# Designing a minibinder against a flavodoxin strand edge

An exposed β-strand offers backbone groups that need hydrogen-bond partners, while nonpolar surface beside it needs shelter from water. A binder must serve both, and accommodate the lysines at the rim. This site, on flavodoxin from Lactobacillales, poses that problem to a 75-residue minibinder. All structures and binding effects here are computed predictions, not experimental findings.

Target sequence: MKTLIIYNHPYEGSYNHAILTSVIKGIKKAQGQYEVIDLDKENFNPVMTSADLLGFVKHEAVDPLAKRYAEKIYEADHLVFIFPIWWELMPAMTKGFIDKVIYPGLTYDYGENGISMVSLLPNLKSTTVITTMNTPKVMYHFIYGNA

Starting binder: GSTIIIDPDGNTVFFSEKKPDGSGFDIIFVFFDENDPDAQDKILKLLELFFTAPEERDPDETDVDVFRRALRLLQ

The two are predicted to dock like this:
């Protein structure tokens, strides 16, 4: 069983990195296989270009890194995302990964009616998102009314 | 899919929207307090335990079920 981890944080001192380490430790204890795509170390470009949009219409991915990431997803049983919440949104690199990799002809396509979506990921059994927000506990309980 | 919220004390709240086919994905929101290292460590251990049992998961078992089992092991 193989877990592919899509990790996005710019530096190793972060709590997101500690979470990554703990997730890996759990997978290793289960004698599972894992691989990490560290979007920051890959220098992944999150920007959709006119070429990406043309490929979108043609169902033919053009970004070489996006194609390489899809190859890794094809072999994965489990997909895990780890990223911080910035401004109530995911970071640009995580969003760009989704924009360029969750893409027609690469990871999904449409059925014969042109409306129904069909997955191109035959081995994938689960997707888990782990996302973080630094929230002082006093502030959290004030906003959400705690138990 | 399931939504799991972990608060800055390390407590969890479960929301399950989907019971049928497991379509969609599961989300774990971690609200952490940078000034509470004990709670931070509790959260890290919980996540480790959650990923320790992927091969032991029953086909019907949800992420919520696995998370609850991890919580019992953390005690």
């Amino acid at each position: 069983m193989k877990t592919l981890i899509i990790y996005n944080h710019p530096y190793e001192g972060s709590y997101n990195h500690a979470i990554l380490t703990s997730v890996i430790k759990g997978i290793k204890k289960a004698q599972g296989q894992y691989e990490v795509i560290d979007l920051d170390k890959e220098n992944f470009n999150p920007v959709m270009t006119s070429a990406d949009l043309l490929g979108f219409v043609k169902h033919e991915a053009v970004d070489p890194l996006a194609k390489r990431y899809a190859e890794k997803i094809y072999e994965a049983d489990h997909l895990v995302f780890i990223f911080p919440i910035w401004w109530e949104l995911m970071p640009a690199m995580t969003k760009g990964f989704i924009d360029k990799v969750i893409y027609p002809g690469l990871t999904y396509d449409y059925g014969e009616n042109g409306i129904s979506m069909v997955s191109l990921l035959p081995n994938l059994k689960s997707t888990t998102v782990i996302t973080t927000m630094n929230t002082p506990k006093v502030m959290y309980h004030f906003i959400y009314g705690n138990a | 899919g399931s939504t799991i919220i972990i608060d800055p004390d390390g407590n969890t709240v479960f929301f399950s929207e989907k019971k049928p086919d497991g379509s969609g994905f599961d989300i774990i929101f971690v609200f952490f307090d940078e000034n509470d290292p004990d709670a931070q460590d509790k959260i890290l251990k919980l996540l480790e335990l959650f990923f320790t049992a992927p091969e032991e998961r029953d086909p019907d078992e949800t992420d919520v079920d696995v998370f609850r089992r991890a919580l019992r092991l953390l005690q």

Initially, binder strand 3 pairs with the target from Thr127 to Thr135, and binder helix 1 lies along target Tyr15 to Lys29. Each variant is compared with the parent sequence, the best design so far.

## Helix 1 and the paired strand

How does D36G/L44F affect the binder's affinity for the target?

Prediction: Affinity decreases. Binder loop position 36 loses its salt bridge to target Lys137. In helix 1, Phe44 keeps leucine's contacts with target Tyr15, Ala18 and Ile19 but misses Ser22. Either loss could matter.

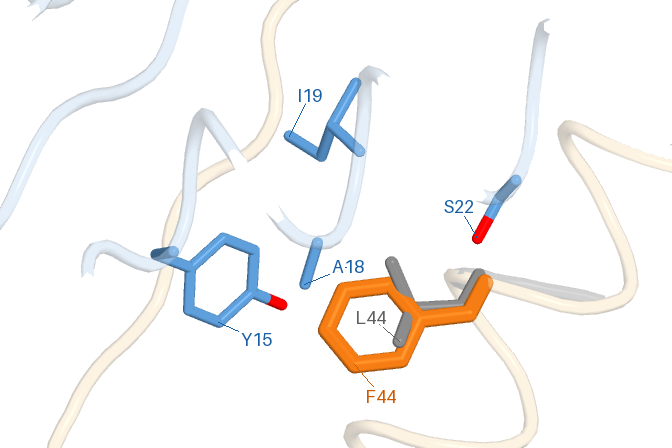
L44F beside target Tyr15, Ala18, Ile19 and Ser22, with the old side chain gray, the new one orange and target residues blue. Each close-up shows one of several predicted models, with close polar atoms joined by dashes; only those that persist from model to model count as bonds in the text.

What does I43L/E55H do to affinity for the target?

Prediction: It leaves affinity about unchanged. In binder helix 1, Leu43 rests on target Tyr15, which isoleucine only grazes, and His55 touches target Ala30 as well as Met1. The extra contacts bring no clear benefit.

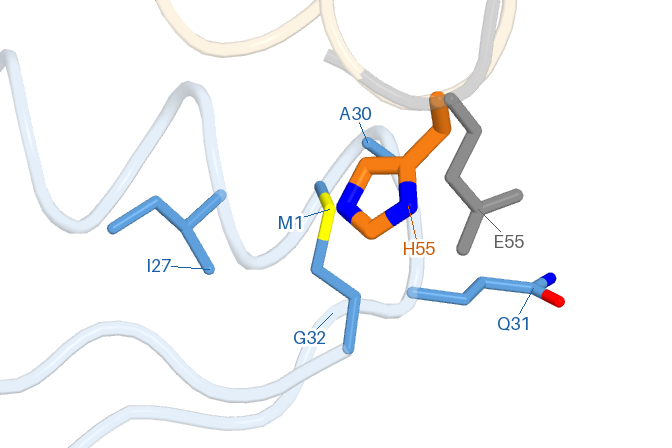
E55H near target Met1, Ile27 and Ala30.

Can I order F25W/F32Y without worrying about losing binding?

Prediction: Yes, binding should improve. In binder strand 3, Trp25 keeps target Thr127 and Val129 and extends to Phe81 and Ile98. Tyr32 preserves phenylalanine's packing and its backbone bonds to target Met133 and Thr135. The larger tryptophan ring may cover more nonpolar surface, though neither edit is tested alone. Both enter the parent sequence.

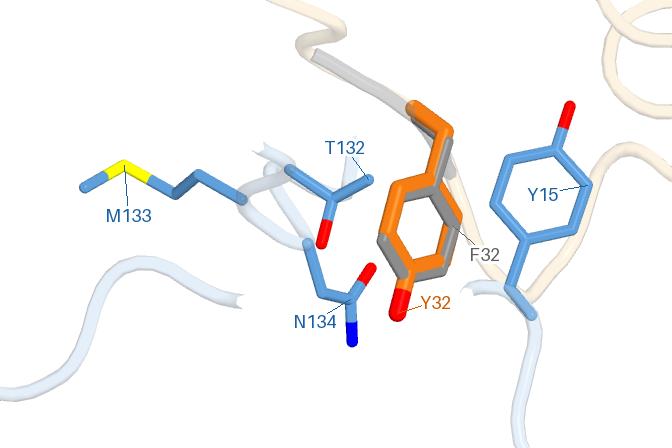
F32Y beside target Tyr15, Thr132, Met133 and Asn134.

## The loops and the charged rim

What effect does E34L/T52S have on affinity?

Prediction: No discernible effect. Binder loop residue Leu34 gives up glutamate's hydrogen bonds to target Asn134, while helix residue Ser52 settles against target Gly26. The pose shifts and binder Ser2 pairs with target Thr127 and Val129, perhaps compensating.

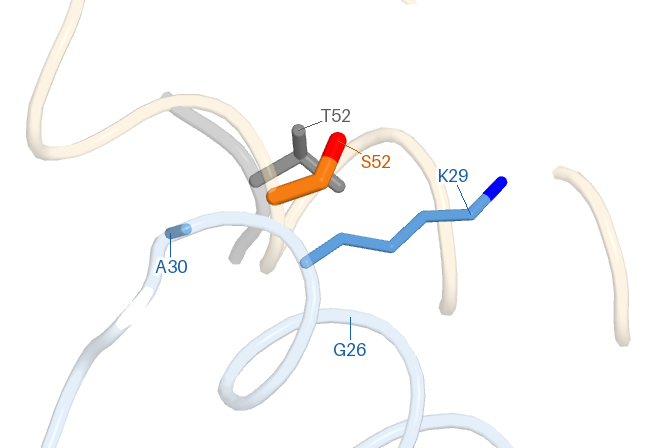
T52S near target Gly26, Lys29 and Ala30.

What does D9V/N35D do to affinity?

Prediction: It leaves affinity much the same, although the pose differs. Binder position 9 trades a faint contact with target Lys137 for one with Asn134, and position 35 loses its light touch on target Pro136. Both loop positions seem peripheral.

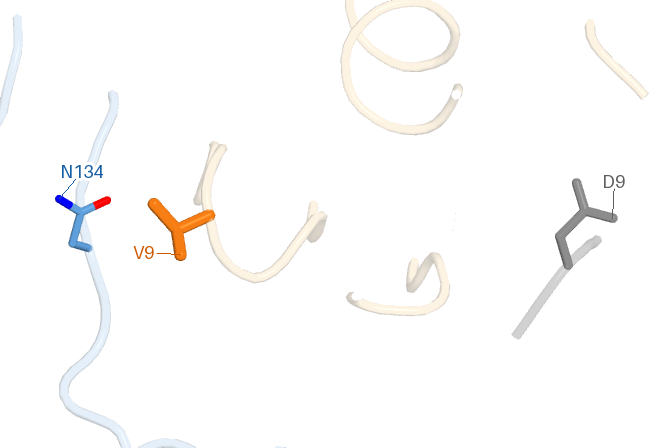
D9V near target Asn134, with the old binder laid onto the new pose.

Can I order W25N/D36W/E48Q without risking binding?

Prediction: No, binding likely drops sharply. Binder Asn25 hydrogen-bonds to target Thr127 but abandons Phe81, Ile98 and Val129. In helix 1, neutral Gln48 loses glutamate's salt bridge to target Lys29. Binder Trp36 packs against target Lys137, apparently too little to offset the lost nonpolar cover and charge pairing.

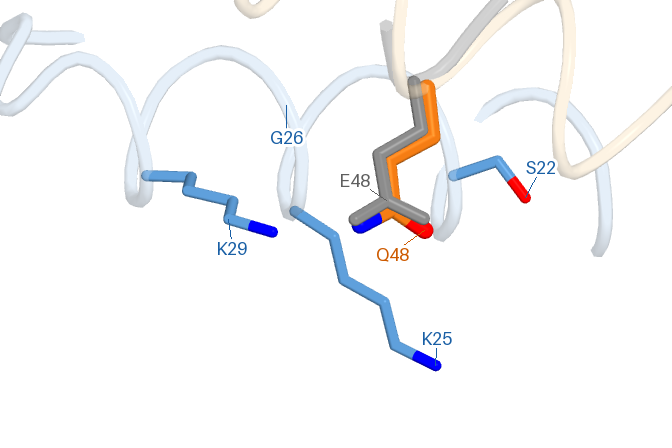
E48Q beside target Ser22, Lys25 and Lys29.

How does D33E/E48R affect affinity?

Prediction: Affinity decreases. Binder Arg48 still lies against target Ser22 and Lys25, but puts a positive charge where glutamate pairs with Lys29. The longer binder loop residue Glu33 loses aspartate's hydrogen bond to the target Lys137 backbone. Both are plausible costs.

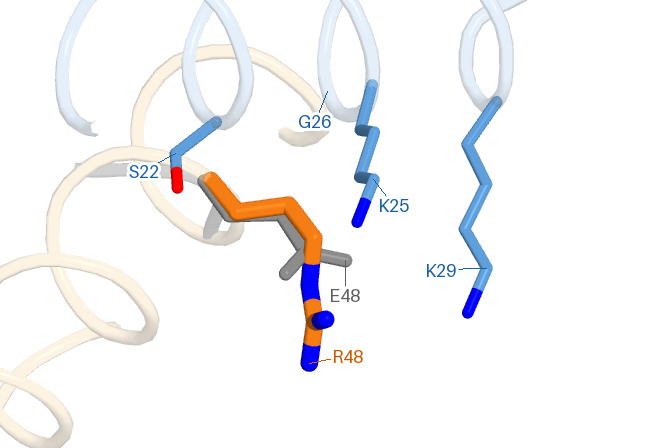
E48R beside target Ser22, Lys25 and Lys29.

## The aromatic and aliphatic contacts

What does Y32F/N35D/E55I do to affinity?

Prediction: It leaves affinity about unchanged. In a different pose, binder Phe32 and Asp35 have no lasting target contact, and Ile55 exchanges target Met1 and a Lys125 salt bridge for Ala30 and Gln31. The contacts do not explain why the outcome holds.

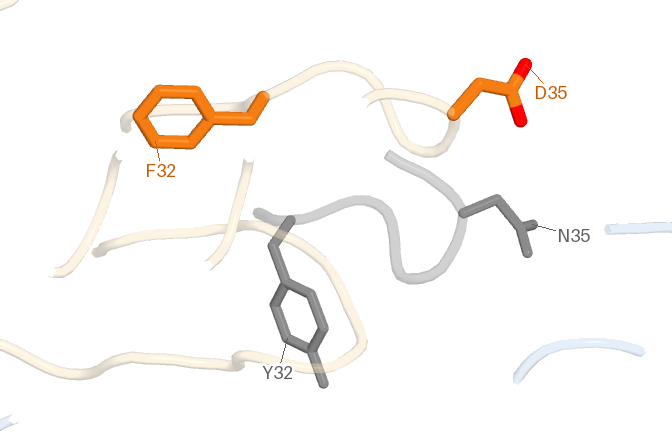
Y32F and N35D, with the old binder laid onto the new pose and no target residue close enough to draw.

Can I order K18I/F51W and expect to keep binding?

Prediction: No, binding likely drops. Position 18, in binder strand 2, loses only faint contacts with target Lys125 and Ser126. In helix 1, Trp51 keeps target Val23, Gly26, Val80 and Ile130 but swaps Ile27 for Thr128. The bulkier ring may fit this nonpolar pocket less well.

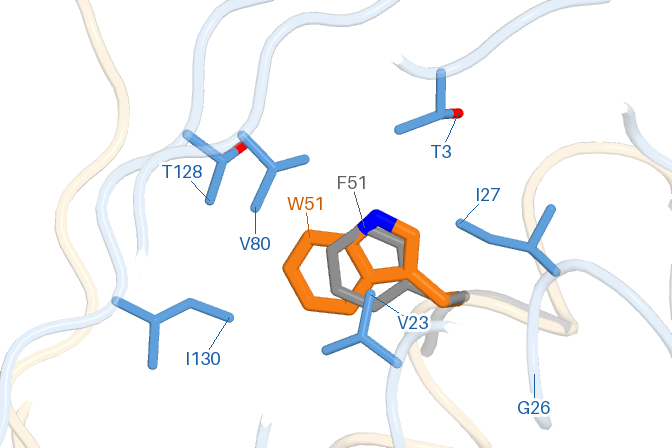
F51W among target Val23, Ile27, Val80, Thr128 and Ile130.

What effect does Y32S/L44F have on affinity?

Prediction: Affinity decreases greatly. Binder Ser32 retains only target Tyr15, losing the packing along Thr132 to Asn134 and the backbone bonds to Met133 and Thr135. Binder Phe44 again misses target Ser22. The ring at 32 may help seat this end of the strand.

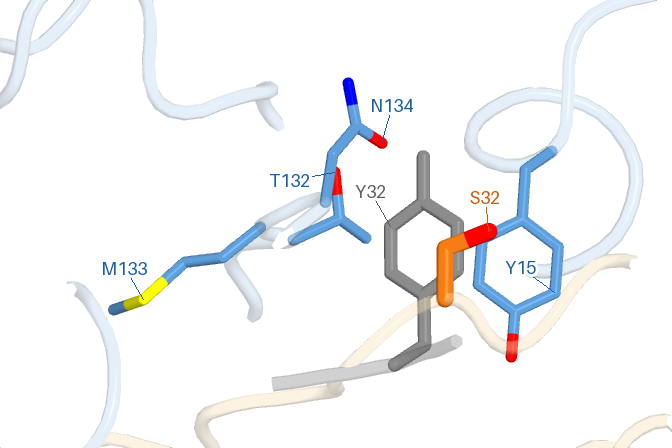
Y32S beside target Tyr15, Thr132, Met133 and Asn134.

What does Y32F/L44V do to affinity?

Prediction: It lowers affinity. The pose differs, leaving binder Phe32 without stable target contact. Binder Val44 still meets target Tyr15, Ala18 and Ile19, with a backbone hydrogen bond to Ser22. Since an earlier variant tolerates Y32F, the shorter valine is the likelier cause.

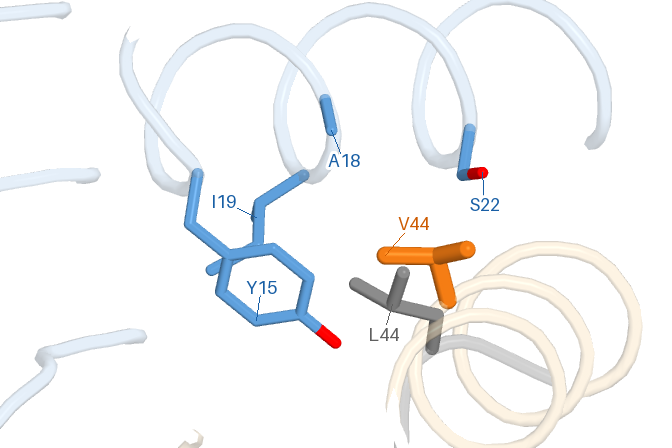
L44V beside target Tyr15, Ala18, Ile19 and Ser22.

Can I order F31Y/L44R/F51H without worrying about binding?

Prediction: No, binding likely drops steeply. In a changed pose, binder strand residue Tyr31 leaves target Met133, Arg44 only skims the target helix, and His51 keeps just Val23 of the target pocket. Charged or polar groups probably suit these nonpolar surfaces poorly.

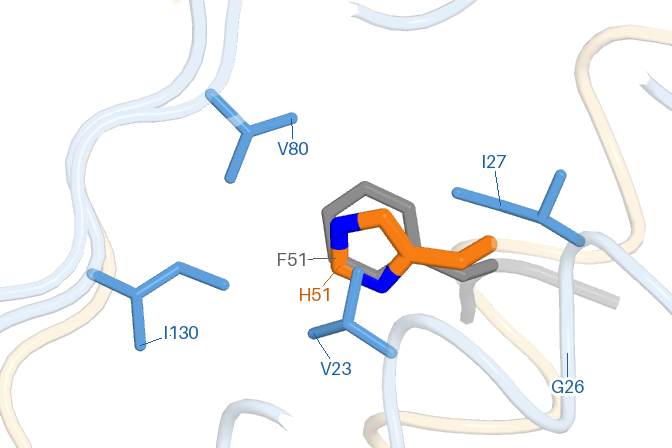
F51H with target Val23, Ile27, Val80 and Ile130.

## The end of strand 3 and the helix face

How does F31M/E34Q affect affinity?

Prediction: No discernible effect. Binder Met31 touches target Thr135 and Tyr144 instead of Met133. Binder Gln34 keeps glutamate's hydrogen bonds to target Asn134, suggesting that this contact needs no charge.

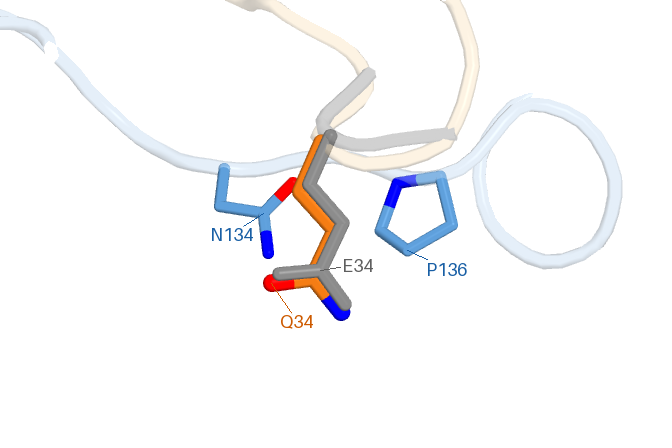
E34Q beside target Asn134 and Pro136.

What does F31L/L44H do to affinity?

Prediction: It lowers affinity. Binder Leu31 still packs against target Met133, whereas His44 loses target Ser22, and binder Gln40 loses its hydrogen bond to target Tyr15. A polar ring may be a poor substitute for leucine against target Ala18 and Ile19.

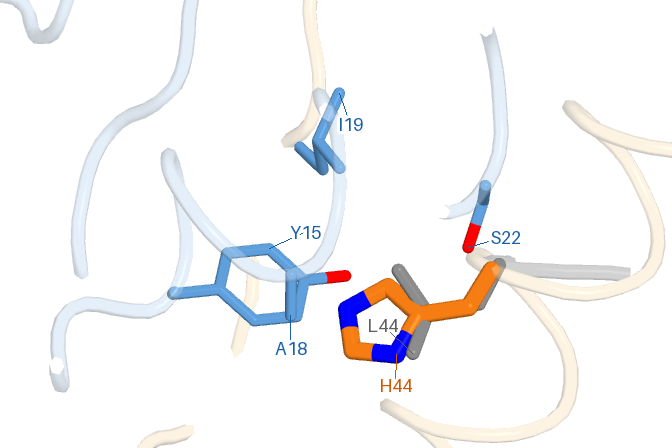
L44H beside target Tyr15, Ala18, Ile19 and Ser22.

Can I order F31Y/E55N without risking binding?

Prediction: Yes, binding should hold steady. Binder Tyr31 loses target Met133, and Asn55 gives up the salt bridge to target Lys125 while touching Met1 and Ala30. Neither lost contact appears essential.

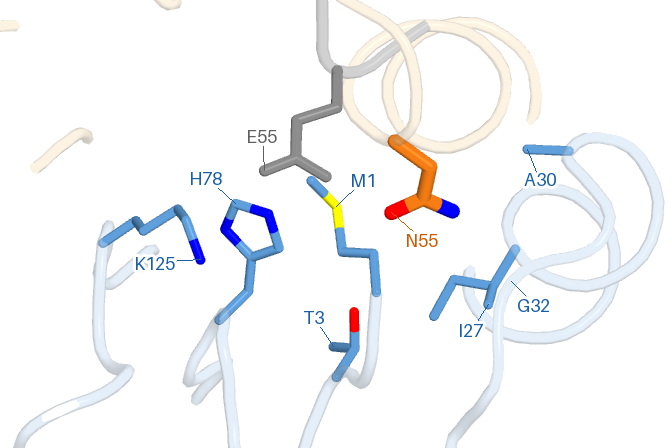
E55N near target Met1, Ala30 and Lys125.

What effect does E48Y/F51L have on affinity?

Prediction: Affinity decreases greatly. No reliable pose emerges, so the new contacts are unknown. The edits remove the binder's charge partner for target Lys29 and shrink the side chain in the pocket at target Val23 and Ile130, and either could be responsible.

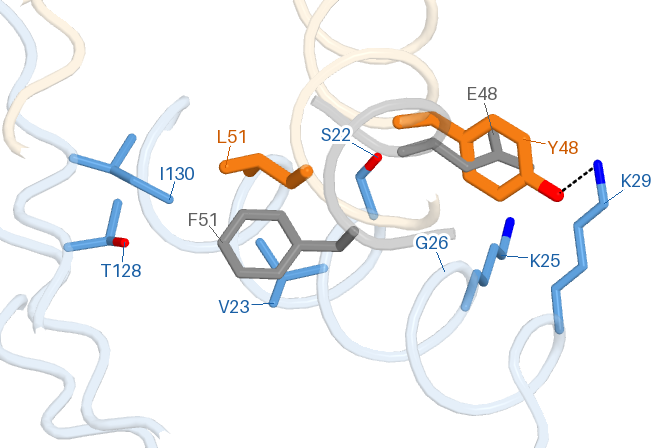
E48Y and F51L with target Val23, Lys25, Lys29 and Ile130.

## The strand backbone and its neighbors

What does G10L/G24Q/V30I do to affinity?

Prediction: It raises affinity. Unlike glycine, binder Gln24 forms backbone bonds with target Lys125 and Thr127. Binder Ile30 keeps valine's bonds to target Thr131 and Met133, and loop residue Leu10 stays clear of the target. Binder Glu48 gains a salt bridge to target Lys25, although Trp25 loses target Phe81 and Val129. Longer strand pairing may explain the gain, but no edit is isolated. All three join the parent sequence.

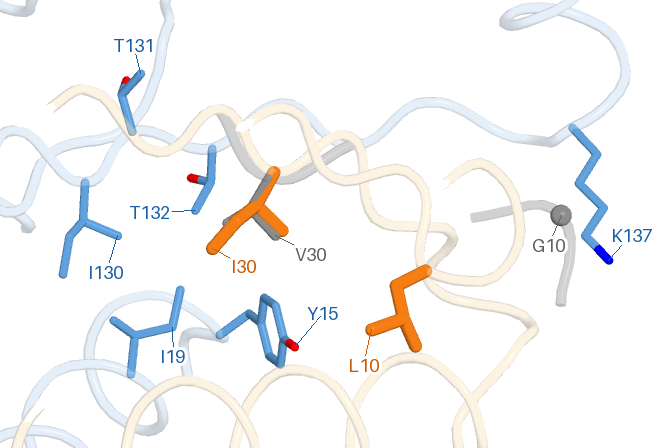
V30I and G10L with target Tyr15, Ile19, Thr131, Thr132 and Lys137.

Can I order Q24M/E34Q/E48G and expect to keep binding?

Prediction: No, binding likely drops sharply. The pose shifts, binder Met24 loses the backbone pairing, and Gln34 leaves target Asn134. Binder Gly48 forfeits the salt bridges to target Lys25 and Lys29 and may also loosen the helix. E34Q is tolerated earlier, which points toward the other edits.

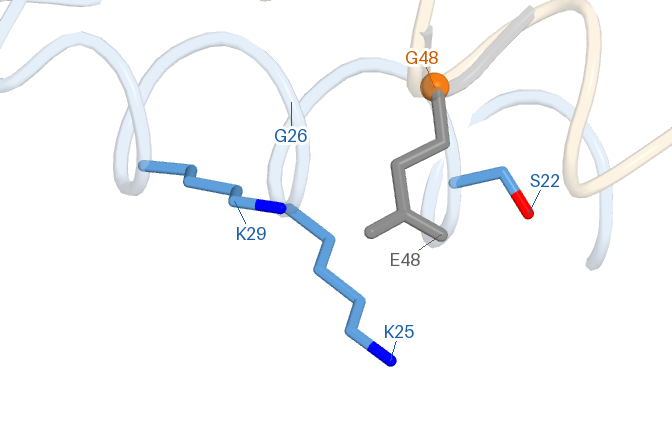
E48G near target Ser22, Lys25 and Lys29.

How does I6V/T52V affect affinity?

Prediction: Affinity decreases. Val6, in binder strand 1, gains backbone bonds to target Thr131 and Met133, and Val52 packs against target Gly26 and Lys29, which threonine only brushes. However, binder Asp26 and Ile28 lose contacts with target Thr128, and Asp33 with Pro136. These losses may outweigh the gains.

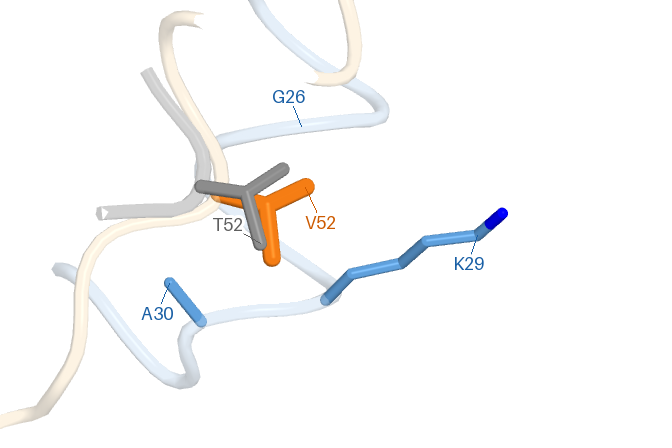
T52V near target Gly26, Lys29 and Ala30.

## The whole interface

The best design carries G10L/G24Q/F25W/V30I/F32Y. It has a confidently modelled interface and is predicted to bind far better than the start.

Final binder: GSTIIIDPDLNTVFFSEKKPDGSQWDIIFIFYDENDPDAQDKILKLLELFFTAPEERDPDETDVDVFRRALRLLQ

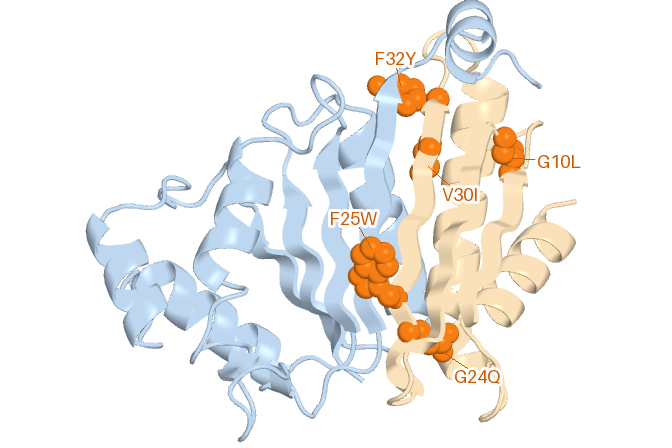
The final complex, with the target pale blue, the binder pale orange and side chains that differ from the start as orange spheres.

The predictions favor a binder strand pairing with target Lys125 to Thr135 through positions 24, 26, 28, 30 and 32, with Gln24, Ile30 and aromatic residues at 25 and 32. On the binder helix, they favor Leu44 against target Tyr15, Ala18, Ile19 and Ser22, Phe51 in the pocket of target Val23, Ile27, Val80 and Ile130, and an acidic Glu48 facing target Lys25 and Lys29. Every variant replacing one of these three fares worse, though always with other edits present.

Binder positions 31, 34, 35 and 55 look more forgiving. The predictions argue against small polar residues at 25 and 32, changes of size or polarity at 44 and 51, and removing or reversing the charge at 48.